Designing a minibinder for an archaeal protein-L-isoaspartate O-methyltransferase

Target sequence: MNFETKRNKLIDKLKKNGYISNKKVIKAMKKVPRHLFVSKDLKNESYVDKPLPIGKNQTISAPHMVGILVQELNLTGEEKVLEIGSGSGYNASVIAEILHKGKVITIERHHKLADKAKENIKKSGYTEKIKIIVGDGSQGYKEEAPYDRILLTAGAPEIPQPLKEQLKENGIIVAPVGGRRSQTLIVGKKINGKIKEEKKGGCAFVPLKGKYGFS

Starting binder: MKKREVTYHFEKDKDGNSYFSGIEKITDEDGKITRINAYDGWPEEFKDWTEEERKKFIEELFKK

Structure prediction before any mutation:
């Protein structure tokens, strides 16, 4: 069975099980070649619904988690999106596939992971829609602010204040918030300058390290 | 009938780092999903945890 067939079967299973339901997300996850974001020795596991290691104590998130996170962003296709934690570049590429206008700014603190993410994004064909920044993601990226959507793929003790400031009015932020070991997934919407939060359940992302994250 | 489904994976990579993925889904009698908890975890200390510590951690996650 080739990778495209395995990918389609996995996404159909995620849909059947109710983990993903958004048509844009389903189409994007069927199109973005996840196996190009996975290390050579792990490629045959690309379409098993689990996370895979990518170095620096990081993983490419399980397909169901990617689907859940991207659905919570509620993308229409024209957004400027900030992602904190580029990882392999897979999440950013799924988002970019949904965007017919707009772009993704993604911040990765590990230079080596950022270089690998750039390579993966290029091989997958999403270079024109994704800008990768090496730096402290807890500070956001003021130069391209404000953002329609902000996604954290690392857990923070609270939503970093710079990210609240860089989020547009009526924008959506998706963030794991809590302790180092486990968090609650928060979906926040900026209403009249304030973030109105909804709790979406437990999660256990790696700690966001930085000035407005964990030390 | 209300249905609770839990799946999870706890694995080690070739460098000995542990990682965890899991999902809890609660479906009501009409087939509507009323709760999804999803977990991807890489706490550095997972490497040295006993099976009992892993189970306790998973139970705490499912309470959130």
């Amino acid at each position: 069975m080739n990778f495209e067939t395995k990918r389609n079967k996995l996404i159909d299973k995620l849909k059947k099980n109710g983990y993903i339901s958004n048509k844009k997300v389903i189409k994007a996850m069927k199109k973005v070649p996840r196996h190009l974001f996975v290390s050579k020795d792990l490629k045959n596991e690309s379409y098993v619904d689990k996370p895979l290691p990518i170095g620096k104590n990081q993983t490419i998130s399980a397909p169901h988690m990617v689907g859940i996170l991207v659905q919570e962003l509620n993308l229409t296709g024209e957004e400027k999106v900030l992602e904190i934690g580029s990882g392999s570049g897979y999440n950013a590429s799924v988002i970019a596939e949904i965007l017919h206008k707009g772009k993704v700014i993604t911040i990765e603190r590990h230079h080596k992971l950022a270089d690998k993410a750039k390579e993966n994004i290029k091989k997958s064909g999403y270079t024109e829609k994704i800008k990768i920044i090496v730096g402290d993601g807890s500070q956001g990226y003021k130069e391209e602010a404000p953002y329609d959507r902000i996604l954290l793929t690392a857990g923070a003790p609270e939503i970093p204040q710079p990210l609240k400031e860089q989020l547009k009015e009526n924008g959506i932020i998706v963030a794991p918030v809590g302790g180092r070991r486990s968090q609650t997934l928060i979906v926040g919407k900026k209403i009249n300058g304030k973030i109105k939060e909804e709790k979406k359940g437990g999660c256990a992302f790696v700690p966001l390290k930085g000035k407005y994250g964990f030390s | 009938m209300k249905k609770r489904e839990v799946t999870y994976h706890f694995e080690k990579d070739k460098d000995g780092n542990s990682y965890f993925s899991g999902i809890e889904k609660i479906t009501d009698e009409d087939g509507k999903i009323t709760r999804i908890n999803a977990y991807d975890g890489w706490p550095e200390e997972f490497k040295d945890w006993t099976e009992e510590e892993r189970k306790k951690f998973i139970e705490e996650l499912f309470k959130k």

All structures and effects on binding described here are computed, not measured.

1. What is the predicted effect of p.Tyr19Arg/p.Glu45Asp/p.Leu61Phe on binding? Negative. The replacements sit in the binder's second strand, a loop and the helix, respectively. Neither this mutant nor the starting design docks reliably, so contacts cannot explain the decline. The start remains the running best.

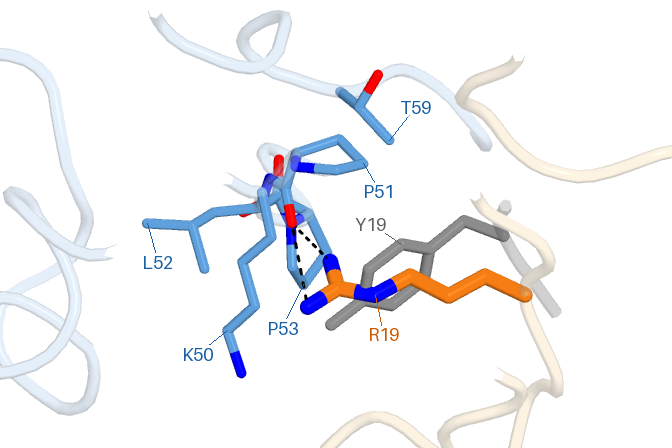
Replacement p.Tyr19Arg, old side chain gray and new orange, with target Lys50, Pro51, Pro53 and Thr59 in blue. Each close-up shows one of several predicted models, with close polar atoms joined by dashes; the text goes by what most predictions agree on, which may be fewer bonds.

2. In what direction, if any, would p.Trp42Tyr/p.Pro43Val/p.Lys64Gln move predicted binding? It stays roughly put. These loop replacements shrink an aromatic side chain, remove a rigid proline and neutralize a lysine, but the binder's placement remains uncertain. None is kept.

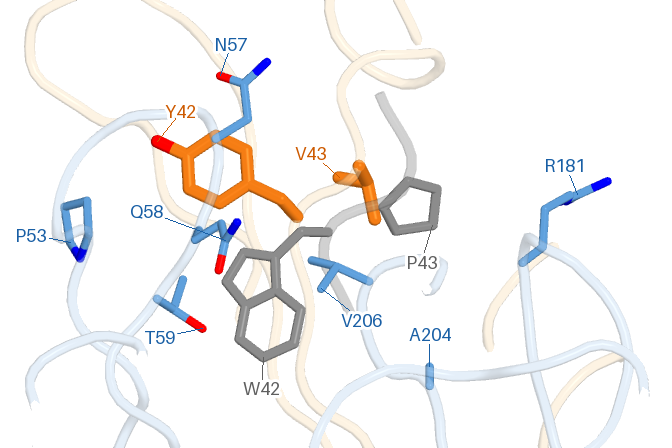
Replacements p.Trp42Tyr/p.Pro43Val with target Pro53, Asn57, Gln58, Thr59 and Arg181.

3. Does p.His9Thr/p.Asp40Glu/p.Trp42Tyr compromise modelled binding relative to the running best? No, it is an improvement, and all three carry forward. The binder now docks in a defined position. Its third-strand Glu40 lies against target Pro51, Ser61 and Met65, hydrogen-bonds to Ser61 and the Ala62 backbone, and pairs backbones with Ala204. Binder Tyr42 rests on target Pro53, Asn57, Gln58 and Thr59, while the binder's first-strand Thr9 makes no lasting contact. Tyr42 brings no gain in the previous combination, so glutamate's longer reach may matter, though no mutant isolates it.

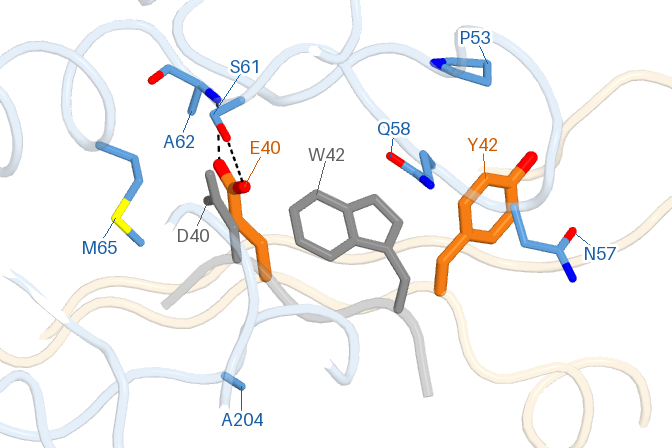
Replacements p.Asp40Glu/p.Trp42Tyr with target Pro53, Asn57, Ser61, Ala62 and Ala204.

4. What does p.Asp30Asn/p.Arg54Gln/p.Lys64Gln do to predicted affinity? It raises it, giving a new running best. Each replacement trades a charge for an amide. Binder positions 30 (loop) and 54 (helix) never steadily touch the target, and terminal position 64 loses its hydrogen bond to target Ser182. Binder Asn37 and Trp49 newly meet target Gly201 and Arg181, respectively, so the benefit may be indirect.

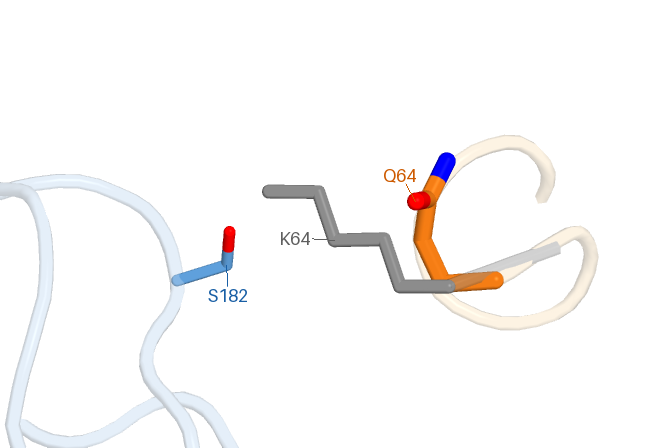
Replacement p.Lys64Gln with target Ser182.

5. Is computed binding preserved, improved or reduced following p.Tyr42Phe? Reduced, so tyrosine stays. Without its hydroxyl, this loop residue no longer holds against target Pro53, Asn57, Gln58 and Thr59. Binder Tyr19 also leaves target Pro51, although binder Pro43 reaches target Arg181. The hydroxyl probably helps seat the ring on this largely polar patch.

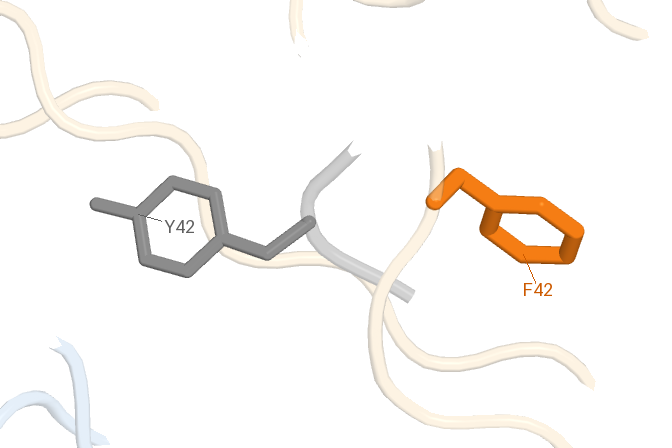
Replacement p.Tyr42Phe, with the old binder overlaid on the new pose and no target residue near enough to draw.

6. What is the expected effect of p.Tyr19Asn/p.Phe20Met/p.Ile23Glu/p.Leu61Asn on binding? Negative, and strongly so; the mutant is dropped. In the running best, second-strand Tyr19 covers target Pro51, Pro53 and Thr59, binder Phe20 grazes target Pro51 and Ala204, and binder Ile23 meets target Tyr19 and His64. The binder's helical Leu61 touches target Ser182. The mutant has no dependable placement, plausibly because so much nonpolar surface disappears.

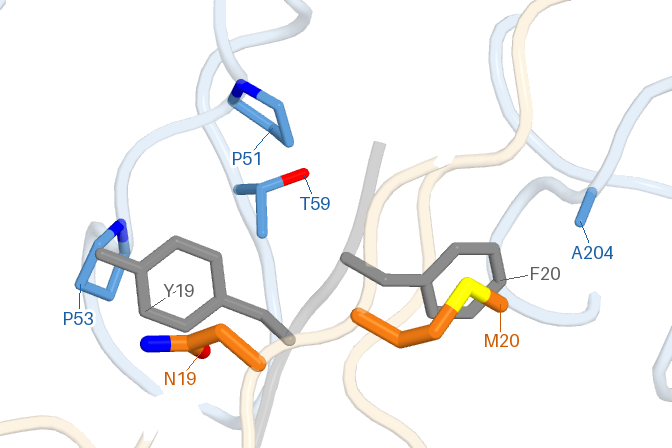
Replacements p.Tyr19Asn/p.Phe20Met with target Pro51, Pro53, Thr59 and Ala204.

7. Which way, if any, would p.Phe20Tyr move modelled binding? Upward, and it is kept. The second-strand ring still only brushes target Pro51 and Ala204, now also Arg181. Binder Ala38 gains a backbone pairing with target Ala204, and the binder's Tyr42 backbone hydrogen-bonds to target Asn57, while some packing elsewhere lapses. The gain may reflect better backbone alignment more than direct contact by the hydroxyl.

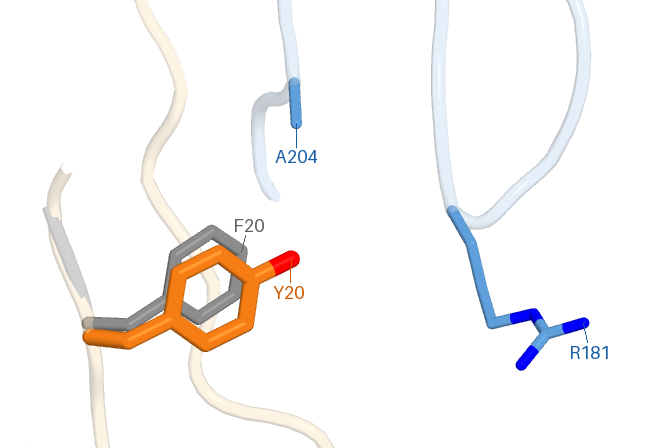
Replacement p.Phe20Tyr with target Arg181 and Ala204.

8. Does p.Tyr19His/p.Tyr20Leu/p.Ile23Thr compromise predicted binding? Yes, severely, so the running best stands. Along the binder's second strand, His19 keeps target Pro53 but trades Pro51 for Thr59, Leu20 loses its predecessor's light contacts, and Thr23 retains its packing while adding a hydrogen bond to target Tyr19. Binder Ala38 unpairs from target Ala204, suggesting that the smaller side chains disturb the neighbouring strand's fit.

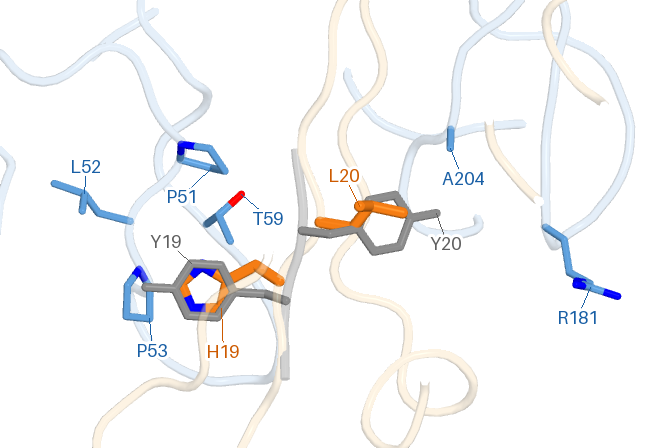
Replacements p.Tyr19His/p.Tyr20Leu with target Pro51, Pro53, Thr59 and Ala204.

9. What does p.Ser21Trp/p.Lys25Tyr/p.Phe57Asp do to computed affinity? It leaves it about unchanged, and is not kept. On the binder's second strand, Trp21 reaches target Lys50 as well as Pro51. Binder Tyr25 hydrogen-bonds to target Tyr19, whereas lysine leans on that ring and bonds to the target's Asn17 backbone. In the binder's helix, Asp57 swaps packing against target Arg181 for a salt bridge. Gains and losses may cancel.

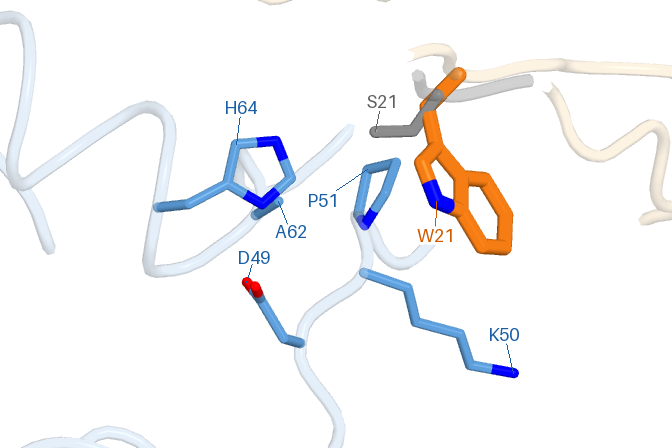
Replacement p.Ser21Trp with target Asp49, Lys50, Pro51 and His64.

10. Following p.Asp13Leu, is predicted binding preserved, improved or reduced? Greatly reduced, so aspartate stays. Either side chain touches target Pro53 from the first strand. Farther away, however, binder Ala38 and Glu40 lose their backbone bonds to target Ala204, and binder Tyr39 loses contact with it too. A bulkier, uncharged residue here may shift the binder enough to loosen its third strand from the target.

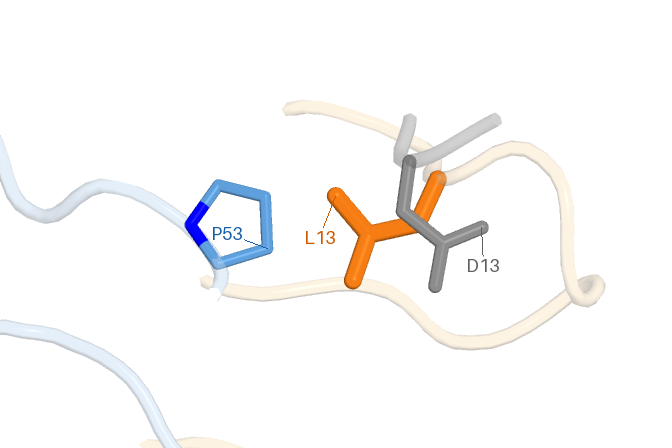
Replacement p.Asp13Leu with target Pro53.

11. What is the modelled effect of p.Glu11Asp on binding? Neutral, approximately; glutamate is retained. The shorter first-strand acid keeps the salt bridge to target Lys50, gives up packing against it, and avoids the like charge of target Glu45. Charge appears to matter more than length here.

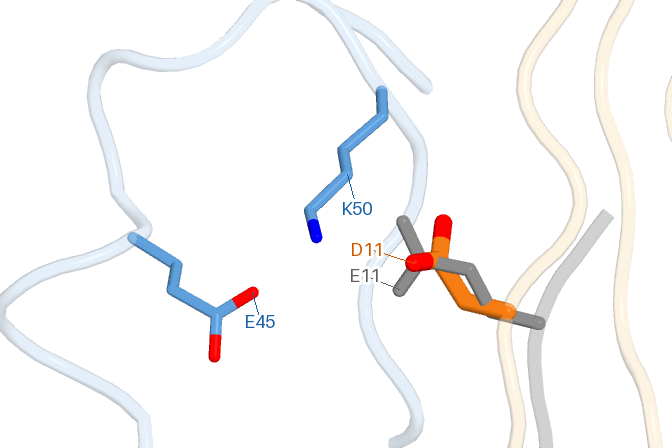
Replacement p.Glu11Asp with target Glu45 and Lys50.

12. In what direction, if any, would p.Ala38Leu/p.Glu44Leu/p.Phe57Tyr move expected binding? Downward, so it is discarded. The binder's third-strand Leu38 keeps its backbone bonds and reaches target Ile68 besides Met65, and its loop residue Leu44 sits more firmly on target Asn57. But binder Tyr57 only skims target Arg181, and binder Ile36 and Tyr39 leave target Tyr19 and Gly202, respectively. Added bulk may displace more useful contacts than it creates.

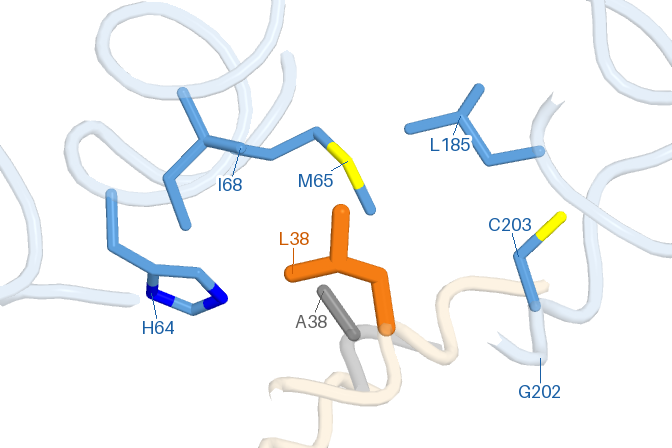
Replacement p.Ala38Leu with target Met65, Ile68 and Gly202.

13. Does p.Gly22Ala/p.Ile33Val/p.Trp49Ala/p.Ile58Val compromise computed binding? No, it improves it and becomes the running best. Binder positions 22 (second strand) and 49 (loop) lose faint contacts with target His64 and Arg181, respectively. The binder's loop Val33 eases off target Gly18, and its helical position 58 still makes no stable contact. Elsewhere, binder Gln64 hydrogen-bonds to target Ser182, and binder Glu11 escapes target Glu45. These shifts may help, but the replaced residues' own contacts do not explain the gain.

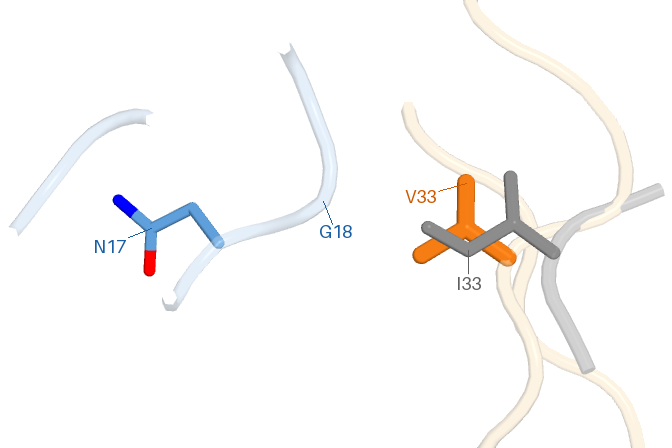
Replacement p.Ile33Val with target Asn17 and Gly18.

14. What does p.Asn17Thr/p.Tyr19Gln/p.Ser21Leu do to predicted affinity? It lowers it sharply, and is rejected. In the running best's second strand, Asn17 grazes target Asn57, while binder Tyr19 and Ser21 share target Pro51, the tyrosine also covering Pro53. The mutant no longer docks convincingly. Aromatic rings stack well on proline, so losing the tyrosine is a plausible, unisolated cause.

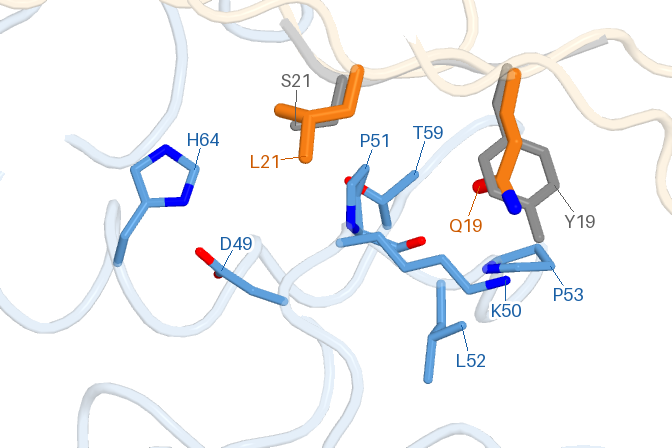
Replacements p.Tyr19Gln/p.Ser21Leu with target Lys50, Pro51 and Pro53.

15. Is modelled binding preserved, improved or reduced following p.Ile36Tyr/p.Asn37Gln/p.Tyr39Met/p.Tyr42Ser? Greatly reduced; nothing carries forward. In the running best's third strand, Ile36 meets target Tyr19, binder Asn37 hydrogen-bonds to the target's Gly202 backbone, and binder Tyr39 lies along target Gly202 to Ala204. With these changed and the ring at loop position 42 gone, no reliable placement remains, perhaps because several anchors fail together.

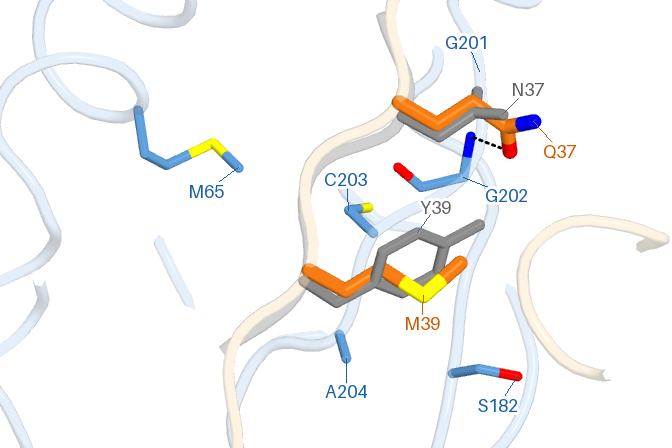
Replacements p.Asn37Gln/p.Tyr39Met with target Gly201, Gly202, Cys203 and Ala204.

The best design overall is mutant 13, with a confidently modelled interface and far better predicted binding than the start: MKKREVTYTFEKDKDGNSYYSAIEKITDENGKVTRINAYEGYPEEFKDATEEEQKKFVEELFKQ

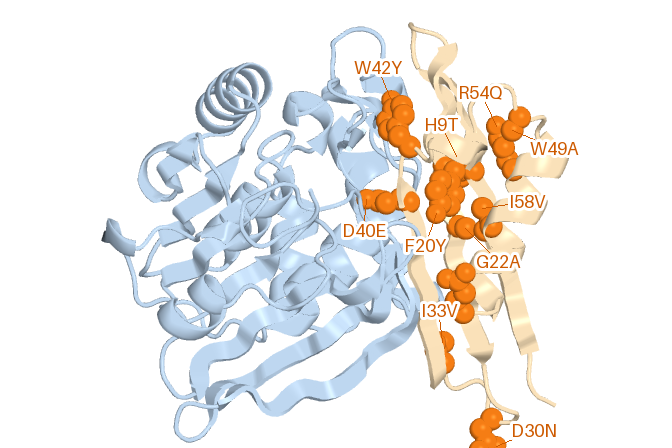
The final complex, target pale blue and binder pale orange, with side chains that differ from the start as orange spheres.

The predictions favor a binder whose third strand pairs with the backbone of target Gly202 and Ala204, with a small Ala38 against target Met65 and a long, acidic Glu40 reaching target Ser61 and Ala62. They favor tyrosines at binder position 19 over target Pro51 and Pro53, at 39 along target Gly202 to Ala204, at 42 on target Asn57 to Thr59, and at the peripheral position 20. Binder Ile23 and Ile36 supply nonpolar contact with target Tyr19, and either acid at binder position 11 suits target Lys50.

They disfavor phenylalanine at binder position 42 and leucine in place of binder Asp13. Combined replacements also caution, less specifically, against removing binder Tyr19 or enlarging third-strand side chains. An added local contact is not enough if it comes with a looser fit elsewhere.